The starting design is a 72-residue minibinder modelled against a TfoX N-terminal domain-containing protein from Actinomycetes. Its first helix lies across the target's strands, and its second helix runs beside an arginine-rich loop.

Starting design: GIFRQIFRITDKDGTEYEVDIEAEIDDETKVATLQRLIVRGLAPARERNRLLIYILAAIDSGDFEEVLEAAQ

Target, possibly one domain of the full protein: MVFDDQLAARVREALADQSGVTEKRMFGGLAWLVHGHMAVVALNGGGLMVRVARADHEMMLAEPGTATMVMRSRPLRGWITVAEQACATRSDLVTWVRRGLTYALTLPGR

Predicted structure:
Amino acid sequence: MVFDDQLAARVREALADQSGVTEKRMFGGLAWLVHGHMAVVALNGGGLMVRVARADHEMMLAEPGTATMVMRSRPLRGWITVAEQACATRSDLVTWVRRGLTYALTLPGR
Amino acid sequence: GIFRQIFRITDKDGTEYEVDIEAEIDDETKVATLQRLIVRGLAPARERNRLLIYILAAIDSGDFEEVLEAAQ
Repeated sequence: MVFDDQLAARVREALADQSGVTEKRMFGGLAWLVHGHMAVVALNGGGLMVRVARADHEMMLAEPGTATMVMRSRPLRGWITVAEQACATRSDLVTWVRRGLTYALTLPGR
Repeated sequence: GIFRQIFRITDKDGTEYEVDIEAEIDDETKVATLQRLIVRGLAPARERNRLLIYILAAIDSGDFEEVLEAAQ
């Protein structure tokens, strides 16, 4: 199993100026943690999962190519799935990565 | 406190696998720290990865109640 190396490189570039970022490999993707909190996941097969405030979840679903991750009919609020085509441009990718980064920076470090 | 849950998943070919998760929950902050994650059996990569990503994201964001309810 191989995650998308090109997508990961694009996310690293978008986070290059941020301190306190670590990477965590997982089945199905590569996660970036900001001050110990998962902020962005690059999914195998393309696209992202992006952490946002739970209060902003419904608003973010108005953006193109977004969805809620659902497991056994249980939605995971506070995480937006962003389809590959919705973060295909550099500008769109940076926007989504910065949304996850910005929210994670509001959380107490751990 | 300790949170532990086992998810059982059956793929389209009838093969069963389980995902066994253990996390420590800080009593004051309610932050969960993953202690153990074990996948047993042969699991289809897409279904396994989707479940694992959901669980890890939920634990990291403090939504362990959602993980418990999804296991029902």

All structures here are computer models, and the effects on binding are predicted from their interfaces, not measured. Replacements are always in the binder, and each design is compared with the baseline, the best design so far.

Does predicted binding rise after E66R? Binder Glu66, in the second helix, forms a salt bridge with target Arg74.

Result: No, it stays about flat, and the baseline stands. Arg66 hydrogen-bonds to the backbone of target Pro75, perhaps offsetting the loss of that bridge and of another between binder Asp63 and target Arg54.

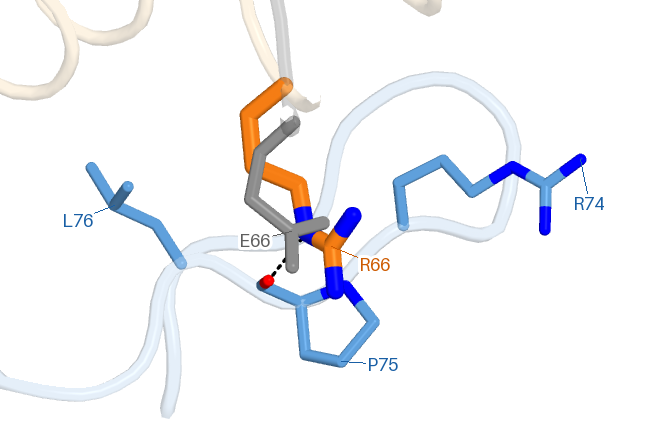
E66R beside target Arg74, Pro75 and Leu76, with the old side chain gray, the new one orange and target residues blue. The close-ups each come from a single predicted structure, whose polar contacts are dashed; the text follows the consensus of the predictions, so the two can differ.

Is D60Y a predicted improvement in binding? Binder Asp60, in the first helix, pairs with target Arg51 and Arg110 and hydrogen-bonds to the backbone of target Met38.

Result: No, the prediction is a large regression. The binder has no reliable modelled placement. A bulky, neutral ring probably cannot stand in for a small acid between positive charges.

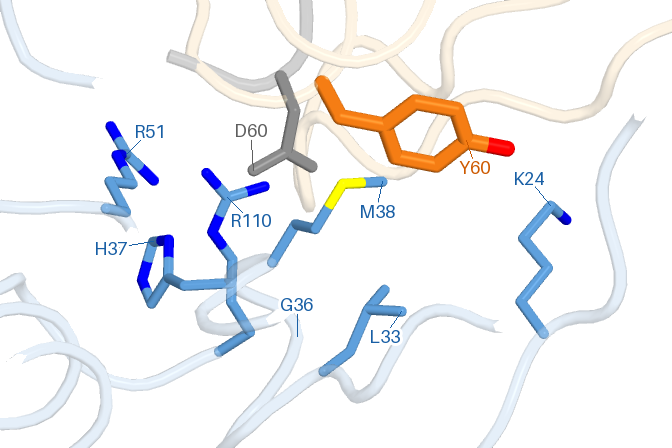
D60Y with target Met38, Arg51 and Arg110.

What happens to predicted binding with L52A+I53W? In the first helix, binder Leu52 touches target Phe27, and Ile53 rests against target Gly28, Leu43 and Met49.

Result: It likely goes up sharply, and this design becomes the baseline. Ala52 still touches target Phe27, while Trp53 spreads across target Met26, Phe27, Gly29, Ala31, Met38, Val41, Leu43 and Met49. Binder Asn49 gains a hydrogen bond to the target's Phe27 backbone. The broad indole plausibly fills this hydrophobic surface better, though the two replacements are not separated here.

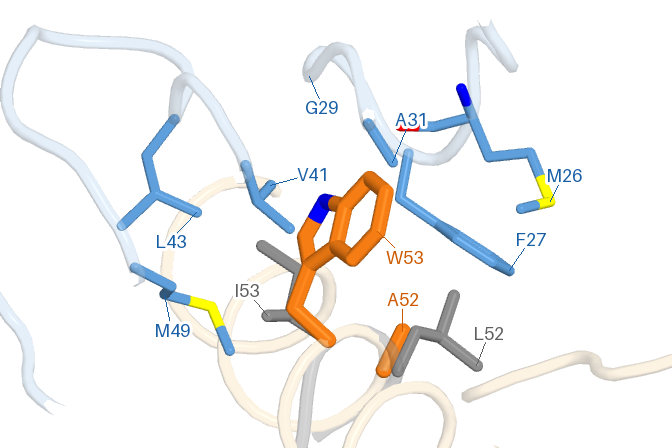
L52A+I53W with target Met26, Phe27, Val41, Leu43 and Met49.

Is L37Y+D63Y predicted to be affinity-enhancing, affinity-reducing or neutral? Binder Leu37, in the third strand, touches target Phe27, and Asp63, in the loop between the helices, pairs with target Arg54.

Result: Strongly affinity-reducing in the model. Tyr37 still meets target Phe27, and Tyr63 lies against target Arg54 and Leu76. Binder Asp60 loses its bridge to target Arg51, and Ala57 its backbone hydrogen bond to target Trp79. These changes do not clearly explain the drop or show which replacement causes it.

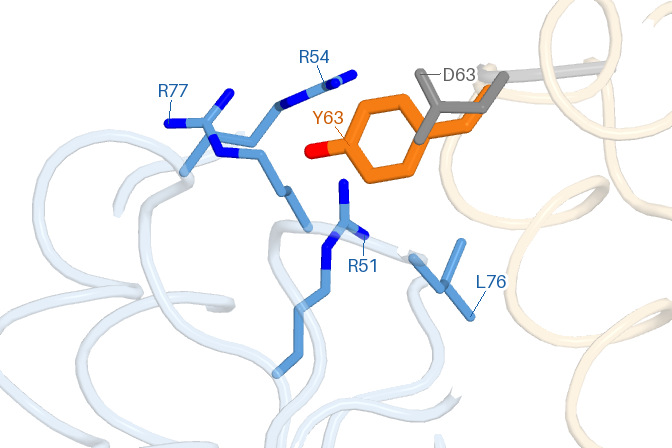
D63Y with target Arg51, Arg54 and Leu76.

Is binding expected to rise after A57P? Binder Ala57, in the first helix, sits against target Trp79 and hydrogen-bonds to it through the backbone.

Result: No, it is expected to fall steeply. Pro57 touches target Met38, Met49, Leu76 and Trp79, but the hydrogen bond disappears and binder Trp53 loses contact with target Met49. Proline lacks an amide hydrogen and probably distorts the helix.

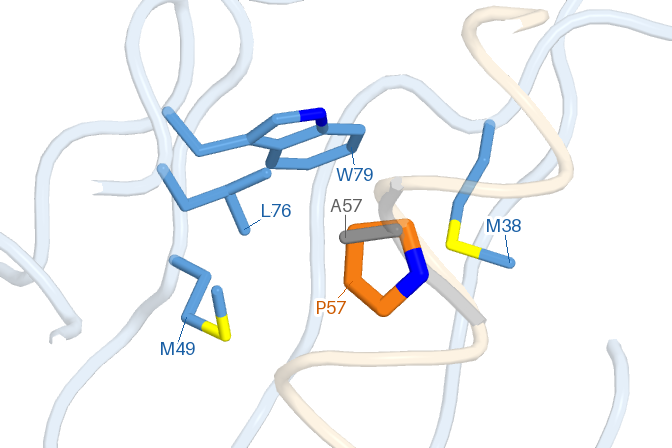
A57P among target Met38, Met49, Leu76 and Trp79.

Does R50W improve modelled binding? Binder Arg50, early in the first helix, leans on target Met69.

Result: No; modelled binding is neither clearly better nor worse. Trp50 reaches target Val70 as well as Met69, but extra contact here seems to count for little.

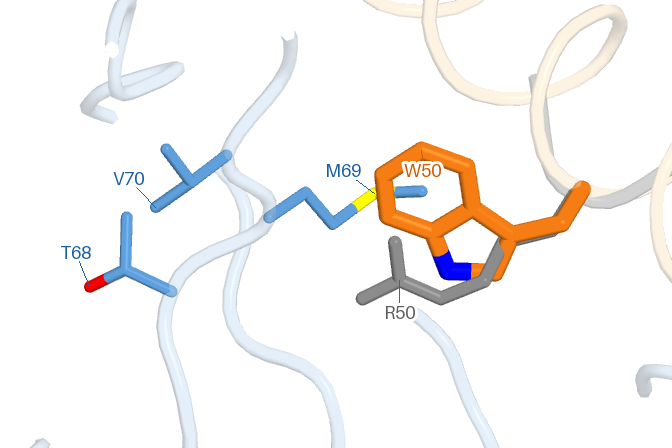
R50W near target Thr68, Met69 and Val70.

How does predicted binding respond to R50G+Y54M? Binder Arg50 touches target Met69. One helical turn along, Tyr54 contacts target Met69, Val70, Met71 and Leu76 and hydrogen-bonds to the target's Arg74 backbone.

Result: It likely stays put. Gly50 makes no lasting contact, and Met54 keeps the hydrophobic partners without the hydrogen bond. New packing may compensate, as binder Ala58 and Asp63 meet target Leu76 and binder Ala70 meets target Met71.

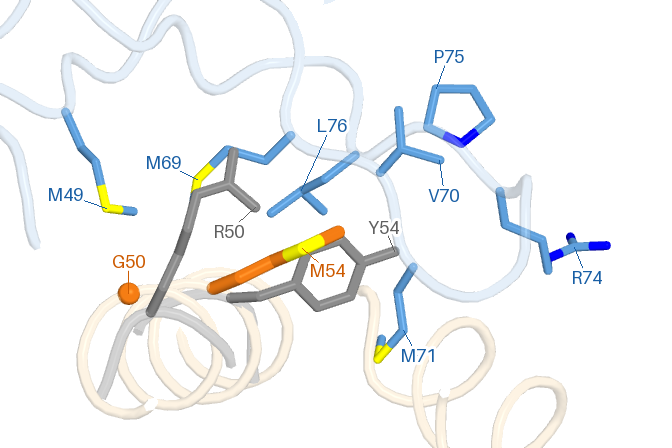
R50G+Y54M with target Met69, Met71, Arg74 and Leu76.

Would you expect L56D to enhance affinity, reduce it or be neutral? Binder Leu56, in the first helix, lies against target Met26 and Phe27.

Result: It greatly reduces predicted affinity, and the model gives no dependable binding arrangement. The likely cost is stripping water from a charged side chain beside nonpolar ones.

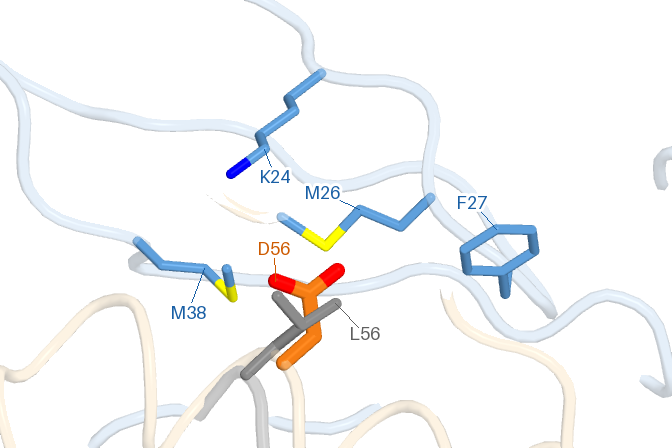
L56D near target Met26, Phe27 and Met38.

Does computed binding rise after T10V+W53L? Binder Thr10, in the first strand, only grazes target Arg72, while Trp53 covers the hydrophobic face of the target's strands.

Result: No, computed binding falls. Val10 remains marginal, and Leu53 reaches only target Phe27 and Met49. Reduced coverage at position 53 is the likelier cause, consistent with the weaker prediction for the starting design, which has isoleucine there.

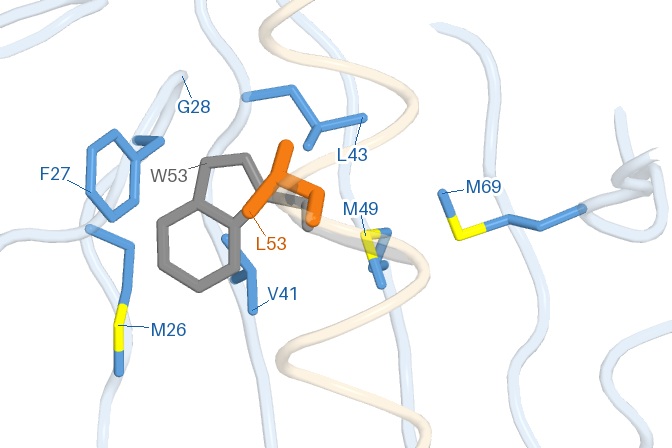
W53L with target Phe27, Val41, Leu43 and Met49.

Does L56A+D63W represent a predicted improvement? Binder Leu56 touches target Met26 and Phe27, and the loop's Asp63 forms a salt bridge with target Arg54.

Result: Yes, a predicted improvement, and both replacements join the baseline. Ala56 retains target Phe27, while Trp63 lies against target Arg54, Leu76, Arg77, Gly78 and Trp79. Binder Asp60 gives up its bridge to target Arg51, and Ala57 its hydrogen bond to target Trp79. The gain could come from less bulk at 56, or from added packing or removal of the acid at 63.

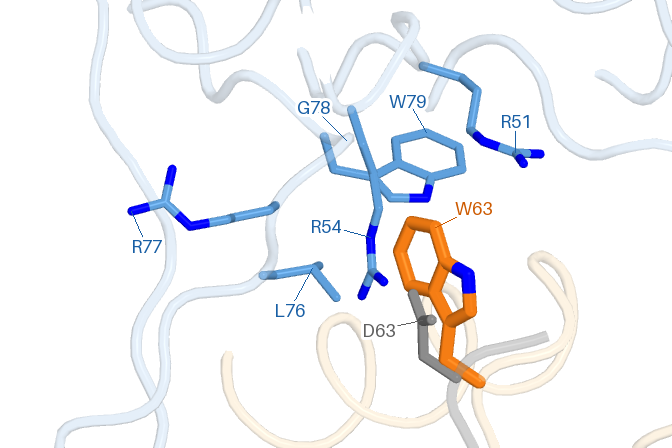
D63W with target Arg54, Leu76, Arg77 and Trp79.

What happens to modelled binding with D11S+W63Q? Binder Asp11, in the first strand, just brushes target Arg72, and Trp63 covers target Arg54 and Leu76 through Trp79.

Result: It likely holds steady. Ser11 stays peripheral, and Gln63 exchanges the packing for a hydrogen bond to the target's Arg77 backbone. Binder Ala57 regains its bond to target Trp79. Polar contacts can apparently substitute for the ring.

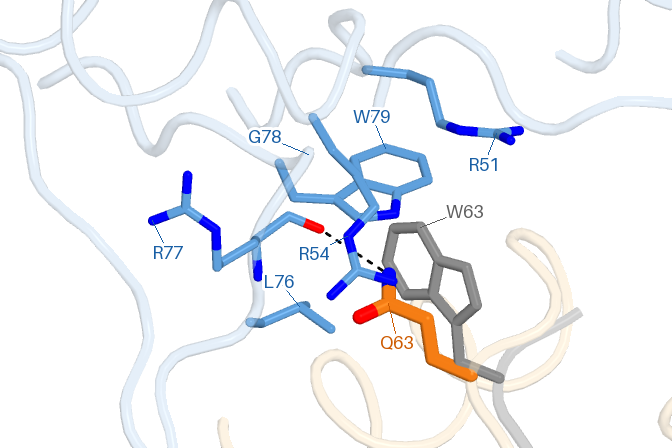
W63Q with target Arg54, Arg77 and Trp79.

How should D60W+S61L be classified for predicted affinity: enhancing, reducing or neutral? At the end of the first helix, binder Asp60 bonds to target Met38 and Arg110, and Ser61 hydrogen-bonds to target Trp79.

Result: Strongly reducing, by prediction. No trustworthy bound position emerges. Replacing both polar groups with larger hydrophobic ones probably removes the bonds that locate this end of the helix.

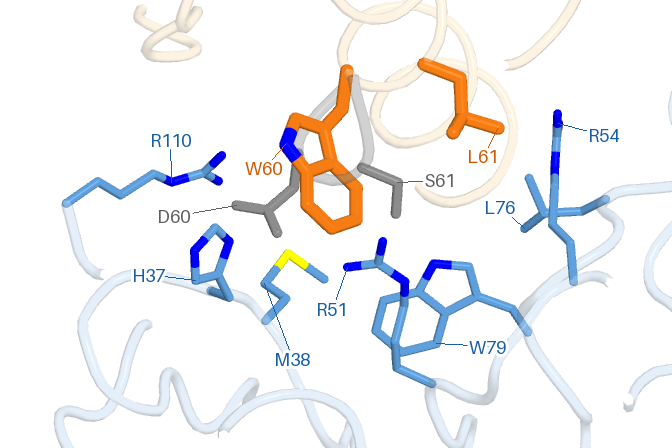
D60W+S61L laid onto the baseline's pose, with target Met38, Trp79 and Arg110.

Does predicted binding rise after R50M+E66D? Binder Arg50 touches target Met69, and in this baseline Glu66 pairs with target Arg54.

Result: No, it stays roughly level. Met50 contacts target Leu43 and Met69, while the shorter Asp66 hardly reaches target Arg54 or Arg74. The salt bridge seems dispensable, as solvent-exposed ones often are.

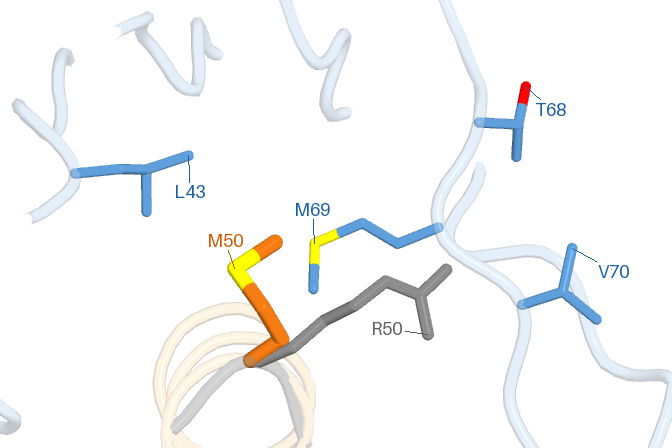
R50M near target Leu43, Met69 and Val70.

Is A57S+A70R an improvement in computed binding? Binder Ala57 rests on target Trp79, and Ala70, in the second helix, on target Arg74.

Result: No, it computes as a large regression. Ser57 leaves target Trp79 and only skims target Met38. Arg70 contacts target Met71 and Arg74, and binder Ala71 loses its backbone hydrogen bond to target Arg72. A hydroxyl in a nonpolar spot, a positive charge beside the target's arginines, or both could be responsible.

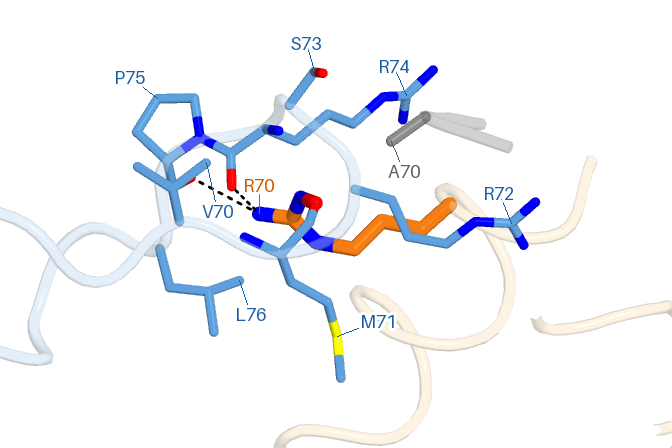
A70R beside target Met71, Arg72 and Arg74.

Is N49Q+W63M affinity-enhancing, affinity-reducing or neutral in the model? Binder Asn49, in the first helix, touches target Phe27 and bonds to its backbone, while Trp63 covers the patch around target Leu76.

Result: Roughly neutral in the model. Gln49 still touches target Phe27 but hydrogen-bonds to target Asn44, and Met63 keeps only target Leu76. Binder Asp60 recovers its bridge to target Arg51 as Glu66 loses its own to target Arg54, so the changes may balance.

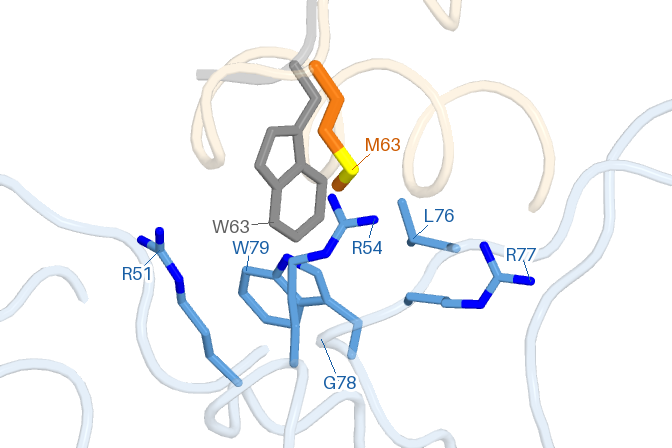
W63M with target Arg54, Leu76 and Trp79.

Does modelled binding rise after E66Q? Binder Glu66 forms a salt bridge with target Arg54.

Result: No, it is essentially flat. Gln66 hydrogen-bonds to the target's Pro75 backbone instead, and binder Ala71 loses its bond to target Arg72. With acidic, basic and neutral side chains faring alike, charge at 66 appears unimportant.

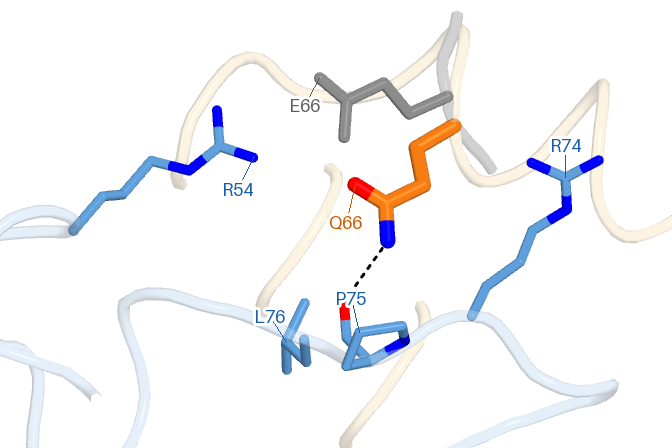
E66Q near target Arg54, Arg74 and Pro75.

Does Y54F+A57G improve predicted binding? Binder Tyr54 nestles against the target loop around Met71 and bonds to the target's Arg74 backbone, and Ala57 touches target Trp79.

Result: No, a regression is predicted. Phe54 keeps the packing and adds target Pro75 but loses the hydrogen bond. Gly57 meets target Trp79 only through a backbone hydrogen bond, and binder Trp63 no longer packs against that residue. Since the Met54 design tolerates losing the hydroxyl, glycine's missing methyl and poor helix propensity are the likelier causes, though neither replacement is tested alone.

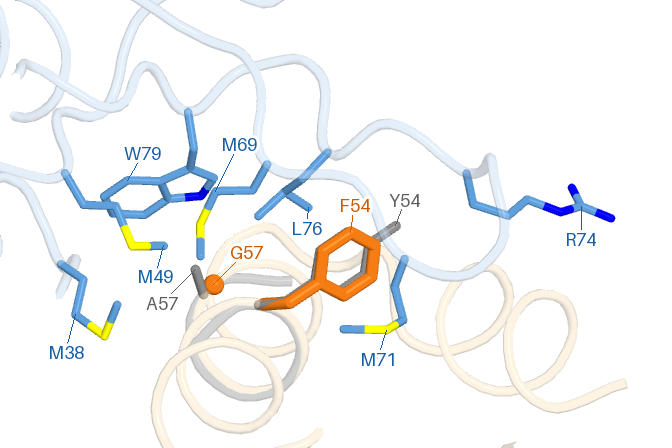
Y54F+A57G with target Met69, Met71, Arg74 and Trp79.

What is expected to happen to binding with D60N+S61R? Binder Asp60 engages the target's Met38 backbone and Arg110, and Ser61 hydrogen-bonds to target Trp79.

Result: Predicted binding goes down steeply, and the model cannot place the binder with confidence. Removing a negative charge and adding a positive one near target Arg51 and Arg110 probably turns attraction into repulsion.

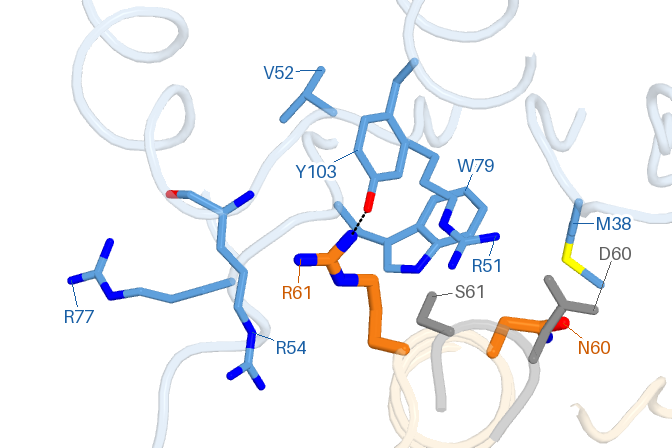
D60N+S61R with target Met38, Arg51, Arg54 and Trp79.

Is A71L predicted to enhance affinity, reduce it or leave it unchanged? Binder Ala71, at the end of the second helix, makes a backbone hydrogen bond to target Arg72.

Result: It is predicted to enhance affinity and becomes the baseline. Leu71 keeps the hydrogen bond and adds contact with target Met71. Binder Ile55 now touches that methionine too, and Tyr54 reaches target Pro75. The longer nonpolar side chain probably completes a hydrophobic cluster linking both helices to the target loop.

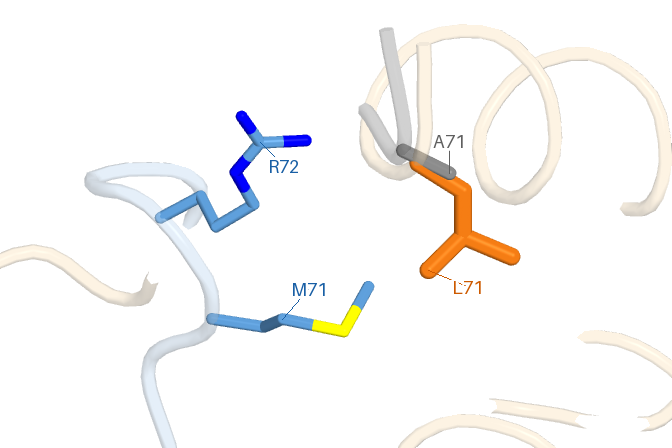
A71L beside target Met71 and Arg72.

The best design overall carries L52A+I53W+L56A+D63W+A71L. It ranks far above the start in predicted binding, and its interface is modelled with confidence.

Final design: GIFRQIFRITDKDGTEYEVDIEAEIDDETKVATLQRLIVRGLAPARERNRLAWYIAAAIDSGWFEEVLEALQ

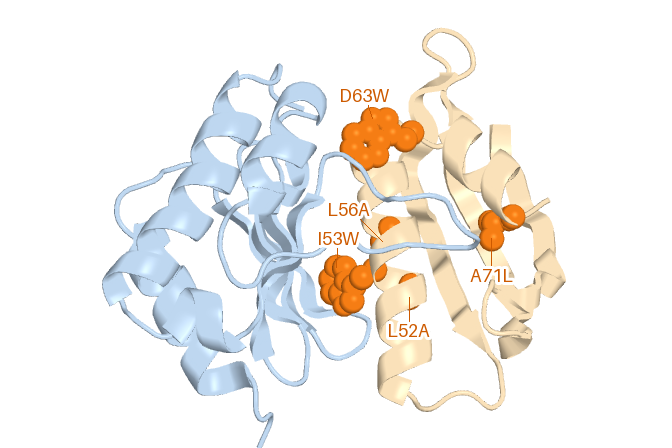
The whole final complex, with the target pale blue, the binder pale orange and side chains that differ from the start as orange spheres.

Against this target, the predictions favor a helix with a hydrophobic centre and a polar anchor at its end. At binder position 53 they favor tryptophan, spanning the target's strands, over a smaller aliphatic side chain. Alanines at 52 and 56 accompany it beside target Phe27, although their separate contributions are unknown. Alanine also suits position 57, against target Trp79. The anchor is binder Asp60, which engages target Arg110 and the Met38 backbone, with binder Ser61 hydrogen-bonding alongside.

Around target Met71, the predictions favor nonpolar packing from leucine at binder position 71 and tyrosine, or possibly methionine, at 54. Position 63 holds tryptophan in the best design, but designs with glutamine or methionine there fare similarly. Positions 50 and 66 accept varied chemistry.

The predictions argue against replacing Asp60, putting an acid at 56 or putting proline at 57. On the less direct evidence of paired replacements, they also disfavor serine or glycine at 57, large side chains at 61, arginine at 70 beside the target's positively charged loop, and tyrosines at 37 and 63 together.